Biochemist: This site on a DUF2203 domain-containing protein from Verrucomicrobiota is mostly helical, with greasy side chains lying among charged and polar ones. How does a minibinder cover the former without stripping water from the latter and leaving them unpaired?

The target sequence is MMPNRFSKHYTLAEARAMMPQVREWLERMNQMRHEYAEVSRRVDNMMDAQSDVGGSSVNHSIKLLSDIQGVLGEFKKHEIQVKDADRGLVDFPSRRGSREVFLCWEQSEDDIAHWHELDAGYDCREPL

The starting binder is PKLSDLSPEFQRRFLQFVALIEDGDFKQDVIDTLVTAAGSDGKAKRDAWKRLNELIREHPELIM

A model of the two together, with the target as the first chain:
């Protein structure tokens, strides 16, 4: 008997009910990830120019890092796998018969319509 | 500077940021770096910021 890898197993209806929250989390996280990258580049340029400014920008970048981790913590709490944050690719632990599988969704898709095995990925996904 | 010397907001944010790190030595290194970056001024702050960016580059899973 193989032990379950996940403690939560979503039905299709349960995963679809989560989608508004997942979309909001992905949007917030990606906005913050892009802002962190931009702030980091700006602070690096200030340091290269031997500027003594940057304390508030450093503090701002630290707050962004903590907020990004807060969103990642929500995904982990719900056992929703973020496979590619830029594409908005997520997997929900689910079952097909007695086996654990992933329900697979990408942000460009209107709704969850595919699944794949736990040890497979996007290219191996099958229609529900 | 120590974590307890920082504002309550930074204390909460730093504990939240490291909460998912399982390796105790790495977690402490990240905490120490964050505390110095937020709680210091001048060269010490800039050096801690560069170290933090190095840690993020070495461990991109911290922000995906």
């Amino acid at each position: 008997m193989m032990p379950n890898r996940f403690s939560k197993h979503y039905t299709l209806a349960e995963a679809r009910a989560m989608m508004p929250q997942v979309r909001e989390w992905l949007e917030r996280m990606n906005q913050m990830r892009h802002e962190y990258a931009e702030v980091s580049r700006r602070v690096d340029n200030m340091m290269d120019a031997q500027s003594d400014v940057g304390g508030s920008s450093v503090n701002h970048s630290i707050k962004l890092l903590s907020d990004i981790q807060g969103v990642l913590g929500e995904f982990k709490k719900h056992e929703i796998q973020v496979k590619d944050a830029d594409r908005g690719l997520v997997d929900f632990p689910s079952r097909r018969g007695s086996r654990e599988v992933f329900l697979c969704w990408e942000q460009s898709e209107d709704d969850i319509a595919h699944w794949h095995e736990l040890d497979a990925g996007y290219d191996c996904r099958e229609p529900l | 500077p120590k974590l307890s010397d920082l504002s309550p907001e930074f204390q909460r944010r730093f504990l939240q940021f490291v909460a998912l790190i399982e390796d105790g030595d790495f977690k402490q290194d990240v905490i120490d770096t964050l505390v110095t970056a937020a709680g210091s001024d001048g060269k010490a702050k800039r050096d801690a910021w560069k170290r933090l960016n190095e840690l993020i580059r070495e461990h991109p899973e911290l922000i995906m």

Structural biologist: The structures here are computed, so every effect on binding is a prediction rather than a measurement. Initially, binder helix 1 lies along target K63 and S66, helix 2 touches target I62, helix 3 covers target V43 and M47, and the tail reaches target R33 and Y36.

Biochemist: What does the first step, R13P with L62V, do to binding?

Structural biologist: It weakens predicted binding. In helix 1, proline gives up arginine's salt bridge to target D67, and the pose shifts. In the tail, valine keeps the backbone hydrogen bond to target Q69. Proline may strain the helix, but the two effects are not separated.

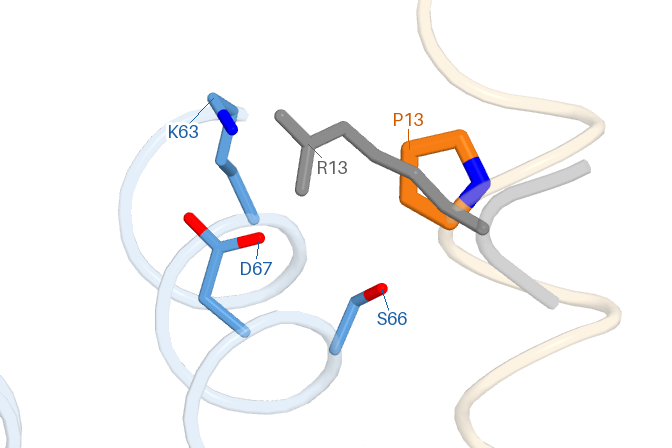
R13P beside target K63, S66 and D67, with the old side chain gray, the new one orange and target residues blue. These views use one predicted model apiece and draw its polar contacts as dashes; a bond that most other predictions lack is treated as absent in the text.

Biochemist: True or false: I63H would outperform the current lead, still the starting design.

Structural biologist: False, it is predicted to do far worse. Binder I63 rests against target Y36 and I68 while its backbone bonds to target R33. Histidine yields no reliable placement of the binder, perhaps because a polar ring suits that greasy patch poorly.

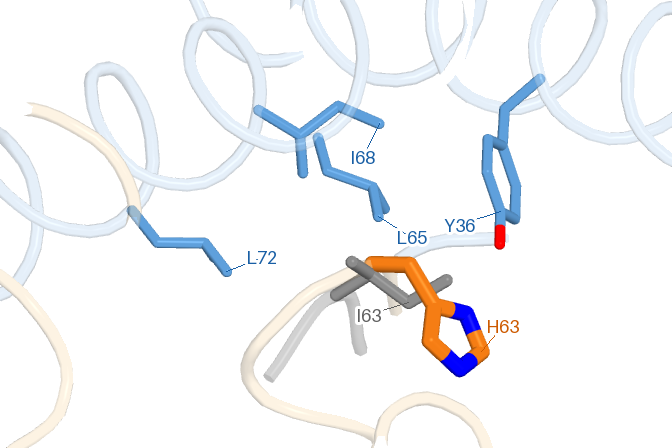
I63H with target Y36, L65, I68 and L72.

Biochemist: How does A37W compare with the current lead in affinity?

Structural biologist: The predictions match closely. In helix 2, alanine only grazes target V58, N59 and I62. Tryptophan settles against V58, but binder E9 loses its salt bridge to target K63, so gains and losses may cancel. The replacement is not kept.

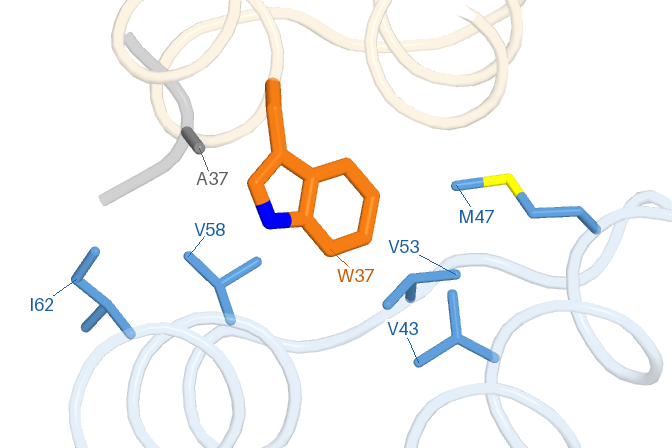
A37W with target V43, M47, V53, V58 and I62.

Biochemist: Could R13V with K45R boost binding?

Structural biologist: No, it is expected to reduce binding. Valine lies against target I62, K63 and S66 but cannot pair with D67. In helix 3, the new arginine forms a salt bridge to target D52, while lysine's hydrogen bond to target N59 disappears. Either replacement could be responsible.

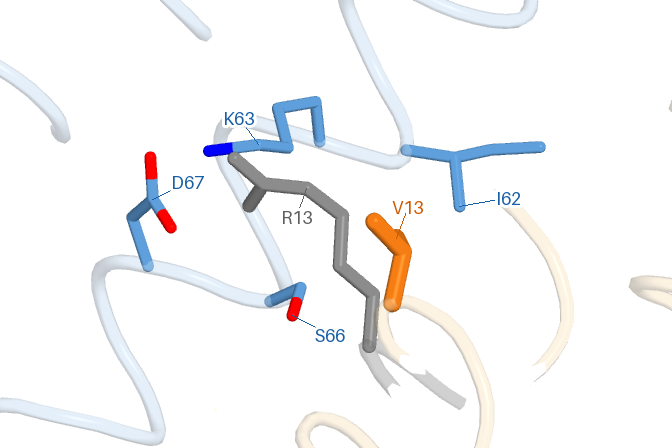
R13V with target I62, K63, S66 and D67.

Biochemist: What does I63D do?

Structural biologist: It weakens modelled binding. Aspartate loses isoleucine's contacts with target R33, Y36 and I68, and binder M64 takes over the latter two. As with histidine, I infer that this patch prefers a nonpolar partner.

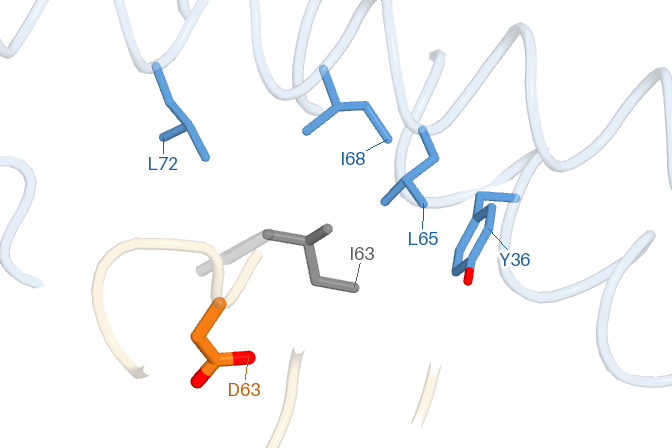
I63D with target Y36, L65, I68 and L72.

Biochemist: True or false: L62Q would beat the current lead.

Structural biologist: False, its predicted binding is far poorer. This tail leucine bonds to target Q69 through its backbone, which glutamine could also do, yet no dependable complex emerges. The contacts don't explain it.

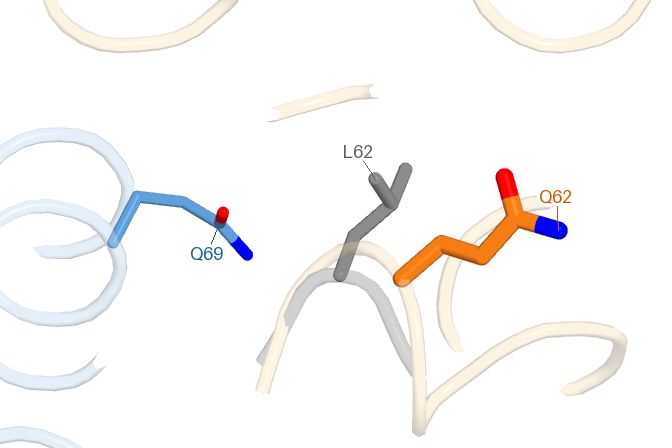
L62Q beside target Q69.

Biochemist: How does L34W with K50L compare?

Structural biologist: It falls far short in the predictions. Binder L34 in helix 2 touches target I62, and binder K50 in helix 3 touches target M47. Tryptophan might crowd the interface, but without a trustworthy pose or separate variants, that is conjecture.

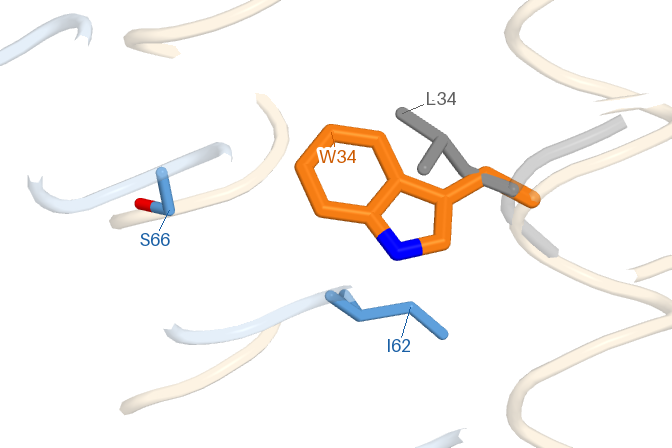
L34W with target I62 and S66.

Biochemist: Could A37L raise affinity?

Structural biologist: Yes, computed affinity rises, and this becomes the current lead. Leucine packs against both target V58 and I62, which alanine only brushes. Tryptophan engages just V58, so shape seems to matter more than bulk. Binder Q16 and W49 also gain hydrogen bonds to target S66 and D44, respectively.

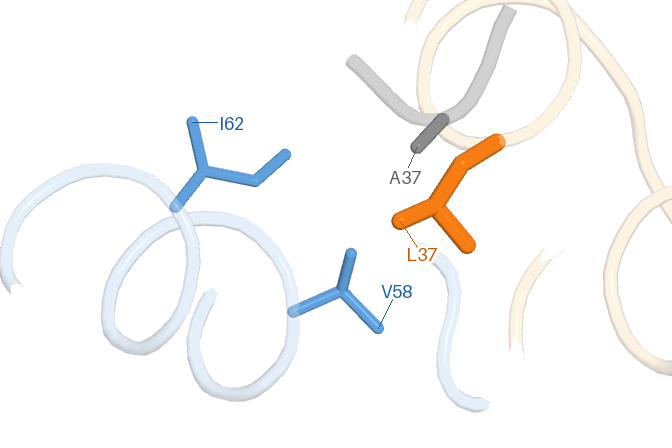
A37L with target V58 and I62.

Biochemist: With A37L carried forward, what does L62D do?

Structural biologist: Nothing notable; predicted binding holds steady and the lead stays. Leucine here only skims target Q69 and L72, while aspartate makes a backbone hydrogen bond to Q69. That bond needs no particular side chain, which leaves the glutamine result on the starting design puzzling.

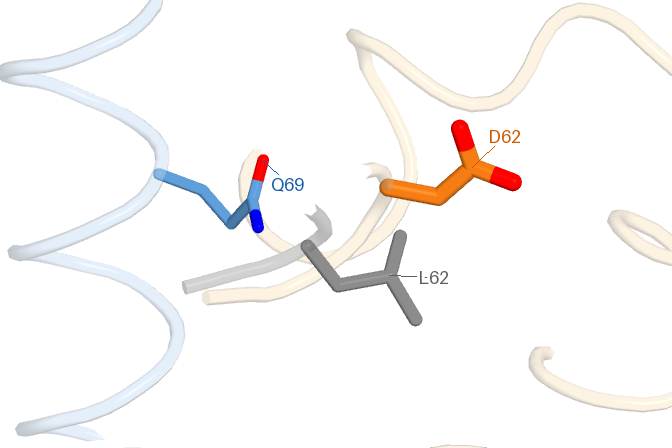
L62D beside target Q69.

Biochemist: True or false: E61K would outperform the current lead.

Structural biologist: False, they are predicted to tie, so glutamate stays. This tail residue hardly reaches target L72, and lysine merely grazes target Q69 and L72. Neither forms a salt bridge, probably why reversing the charge matters little.

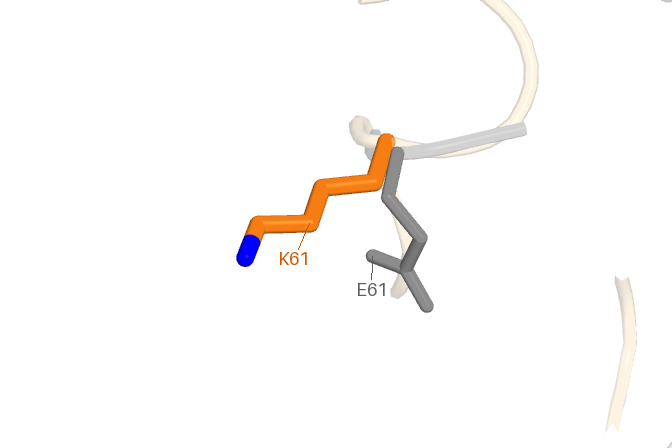
E61K, with no target residue near enough to draw.

Biochemist: How does the step combining F10M and R13Y compare?

Structural biologist: It outperforms the current lead in predicted affinity, and both helix 1 replacements are kept. Methionine retains phenylalanine's contact with target N59 and adds target I62, perhaps helped by its flexibility. Tyrosine reproduces arginine's contacts with target I62, K63 and S66, and in this background there is no salt bridge to lose. Neither earns the credit alone.

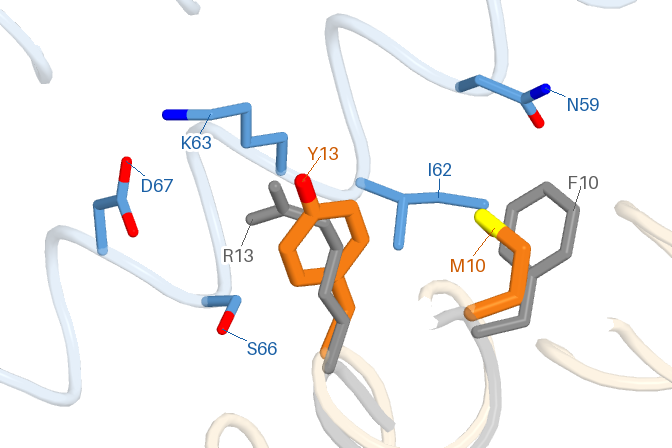
R13Y and F10M with target N59, I62, K63, S66 and D67.

Biochemist: Could W49V with L52G boost binding?

Structural biologist: No, expected binding drops sharply. In helix 3, tryptophan spans target S40, V43, M47 and S61 and hydrogen-bonds to D44; valine reaches only V43 and M47. Glycine loses leucine's faint touch on target L65. Lost packing and a floppier helix could both contribute.

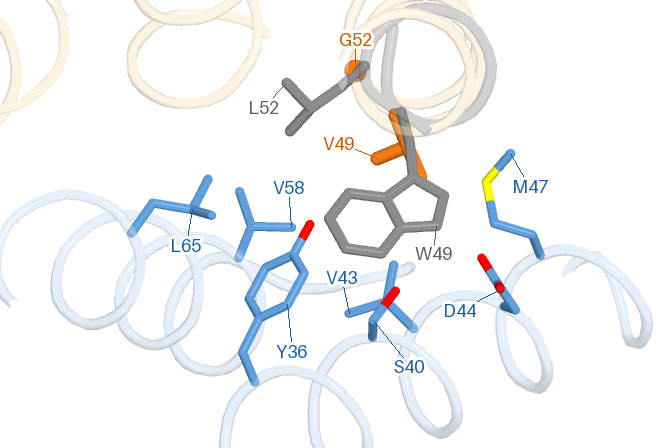
W49V and L52G with target S40, V43, D44, M47 and L65.

Biochemist: What does N53Q with L62D do?

Structural biologist: It weakens predicted binding. The longer amide in helix 3 switches its hydrogen bond from target D44 to Y36, and binder I63 loses its hold on target R33 and Y36. Aspartate keeps the backbone bond to target Q69. Its earlier tie casts suspicion on N53Q, though that comparison involves a different lead.

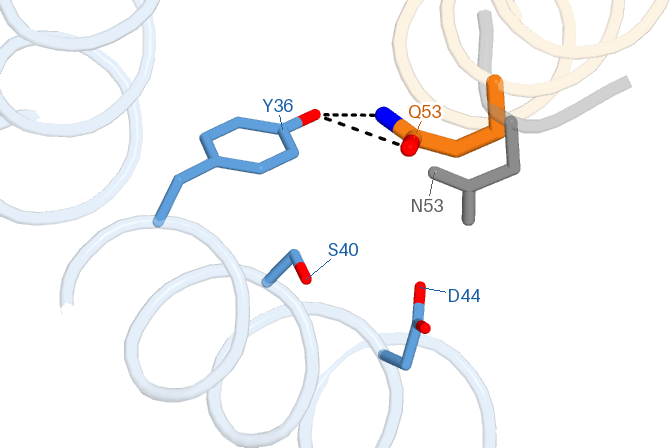
N53Q with target Y36, S40 and D44.

Biochemist: True or false: L20M would bind better than the current lead.

Structural biologist: False, the modelled result is a tie, and leucine stays. From the loop after helix 1, both side chains reach target L72 and K76. Methionine adds target G73, but binder E22 loses its salt bridge to target K76, possibly an even trade.

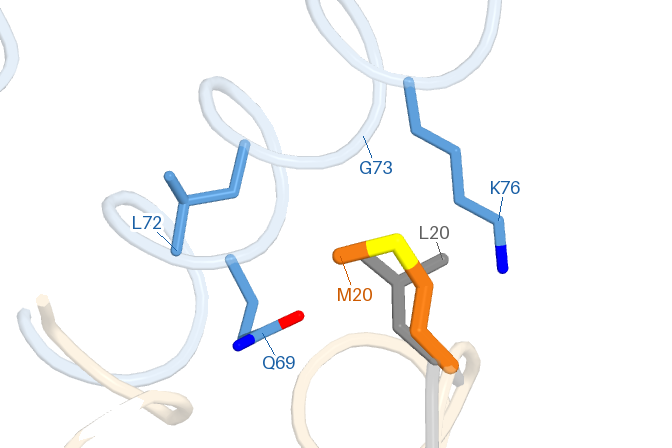
L20M with target Q69, L72, G73 and K76.

Biochemist: Where does W49S with I63E stand?

Structural biologist: Far below the current lead in predicted affinity, with no credible pose. Serine removes the broad ring covering target V43 and M47, while glutamate puts a charge where isoleucine meets target Y36 and I68. Plausibly, two anchors suffer at once.

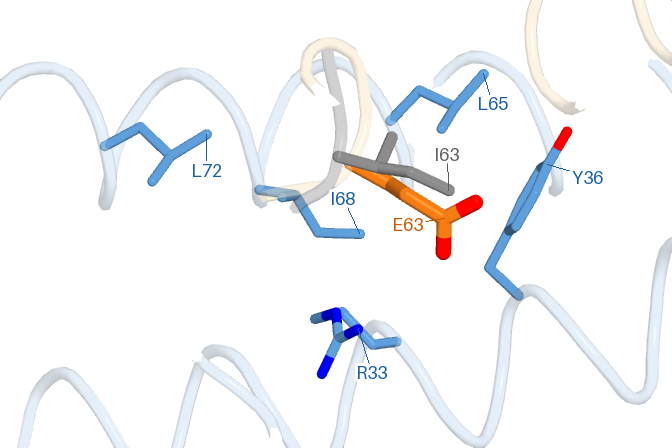
I63E with target R33, Y36, L65, I68 and L72.

Biochemist: Could M10I with M64Q improve affinity?

Structural biologist: No, computed affinity falls. In helix 1, isoleucine loses methionine's contact with target I62 and scarcely reaches target N59. At the tail's end, glutamine keeps the contacts with target R33, L72, V82 and A85 and adds a hydrogen bond to the V82 backbone. That hints at M10I as the cost, without isolating it.

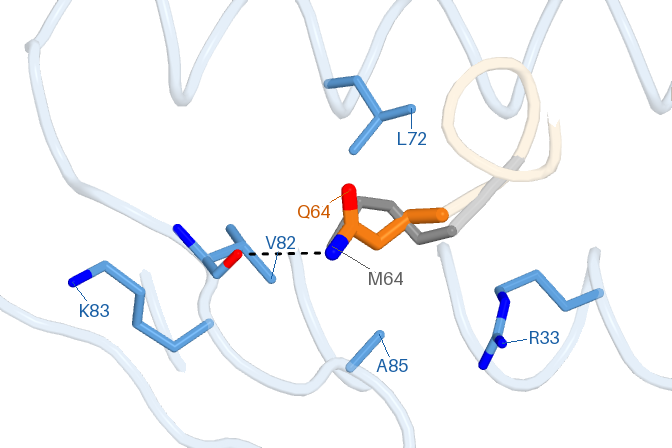
M64Q with target R33, L72, V82, K83 and A85.

Biochemist: What does F14I with F17V do to binding?

Structural biologist: It strengthens predicted binding, and both are kept. In helix 1, isoleucine only brushes target I62, where phenylalanine packs, while valine keeps target L65 and trades Q69 for S66. Binder L34 and L52 gain contacts with target I62 and L65, respectively. Removing two rings may let the other helices settle against the target.

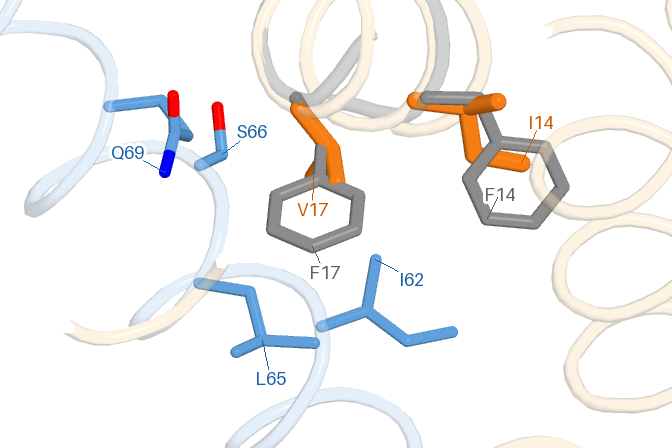
F17V and F14I with target I62, L65, S66 and Q69.

Biochemist: Which design ranks best overall?

Structural biologist: That one, carrying F10M, R13Y, F14I, F17V and A37L. It is predicted to bind far better than the start, with a confidently modelled interface.

Its sequence is PKLSDLSPEMQRYILQVVALIEDGDFKQDVIDTLVTLAGSDGKAKRDAWKRLNELIREHPELIM

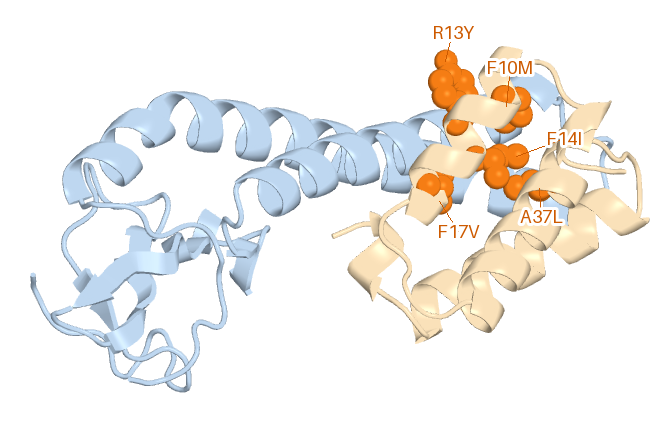
The final complex, with the target pale blue, the binder pale orange and side chains that differ from the start as orange spheres.

Biochemist: So what does this target want from a binder?

Structural biologist: The predictions favor well-fitted nonpolar side chains over target V58, I62 and L65: leucine at binder position 37, M10 paired with Y13, and the compact pair I14 and V17. They favor keeping the large ring of binder W49 over target V43 and M47, and the nonpolar binder I63 against target Y36. Around that packing, the best model pairs polar groups: binder W49 and N53 with target D44, binder Q16 with target S66, and binder E22 with target K76.

Binder positions 20 and 61 tolerate the replacements tried. The predictions disfavor histidine or an acid at binder position 63 and glutamine at 62. On the less direct evidence of paired replacements, they also argue against shrinking W49, lengthening N53, or placing isoleucine at 10, proline or valine at 13, tryptophan at 34 or glycine at 52.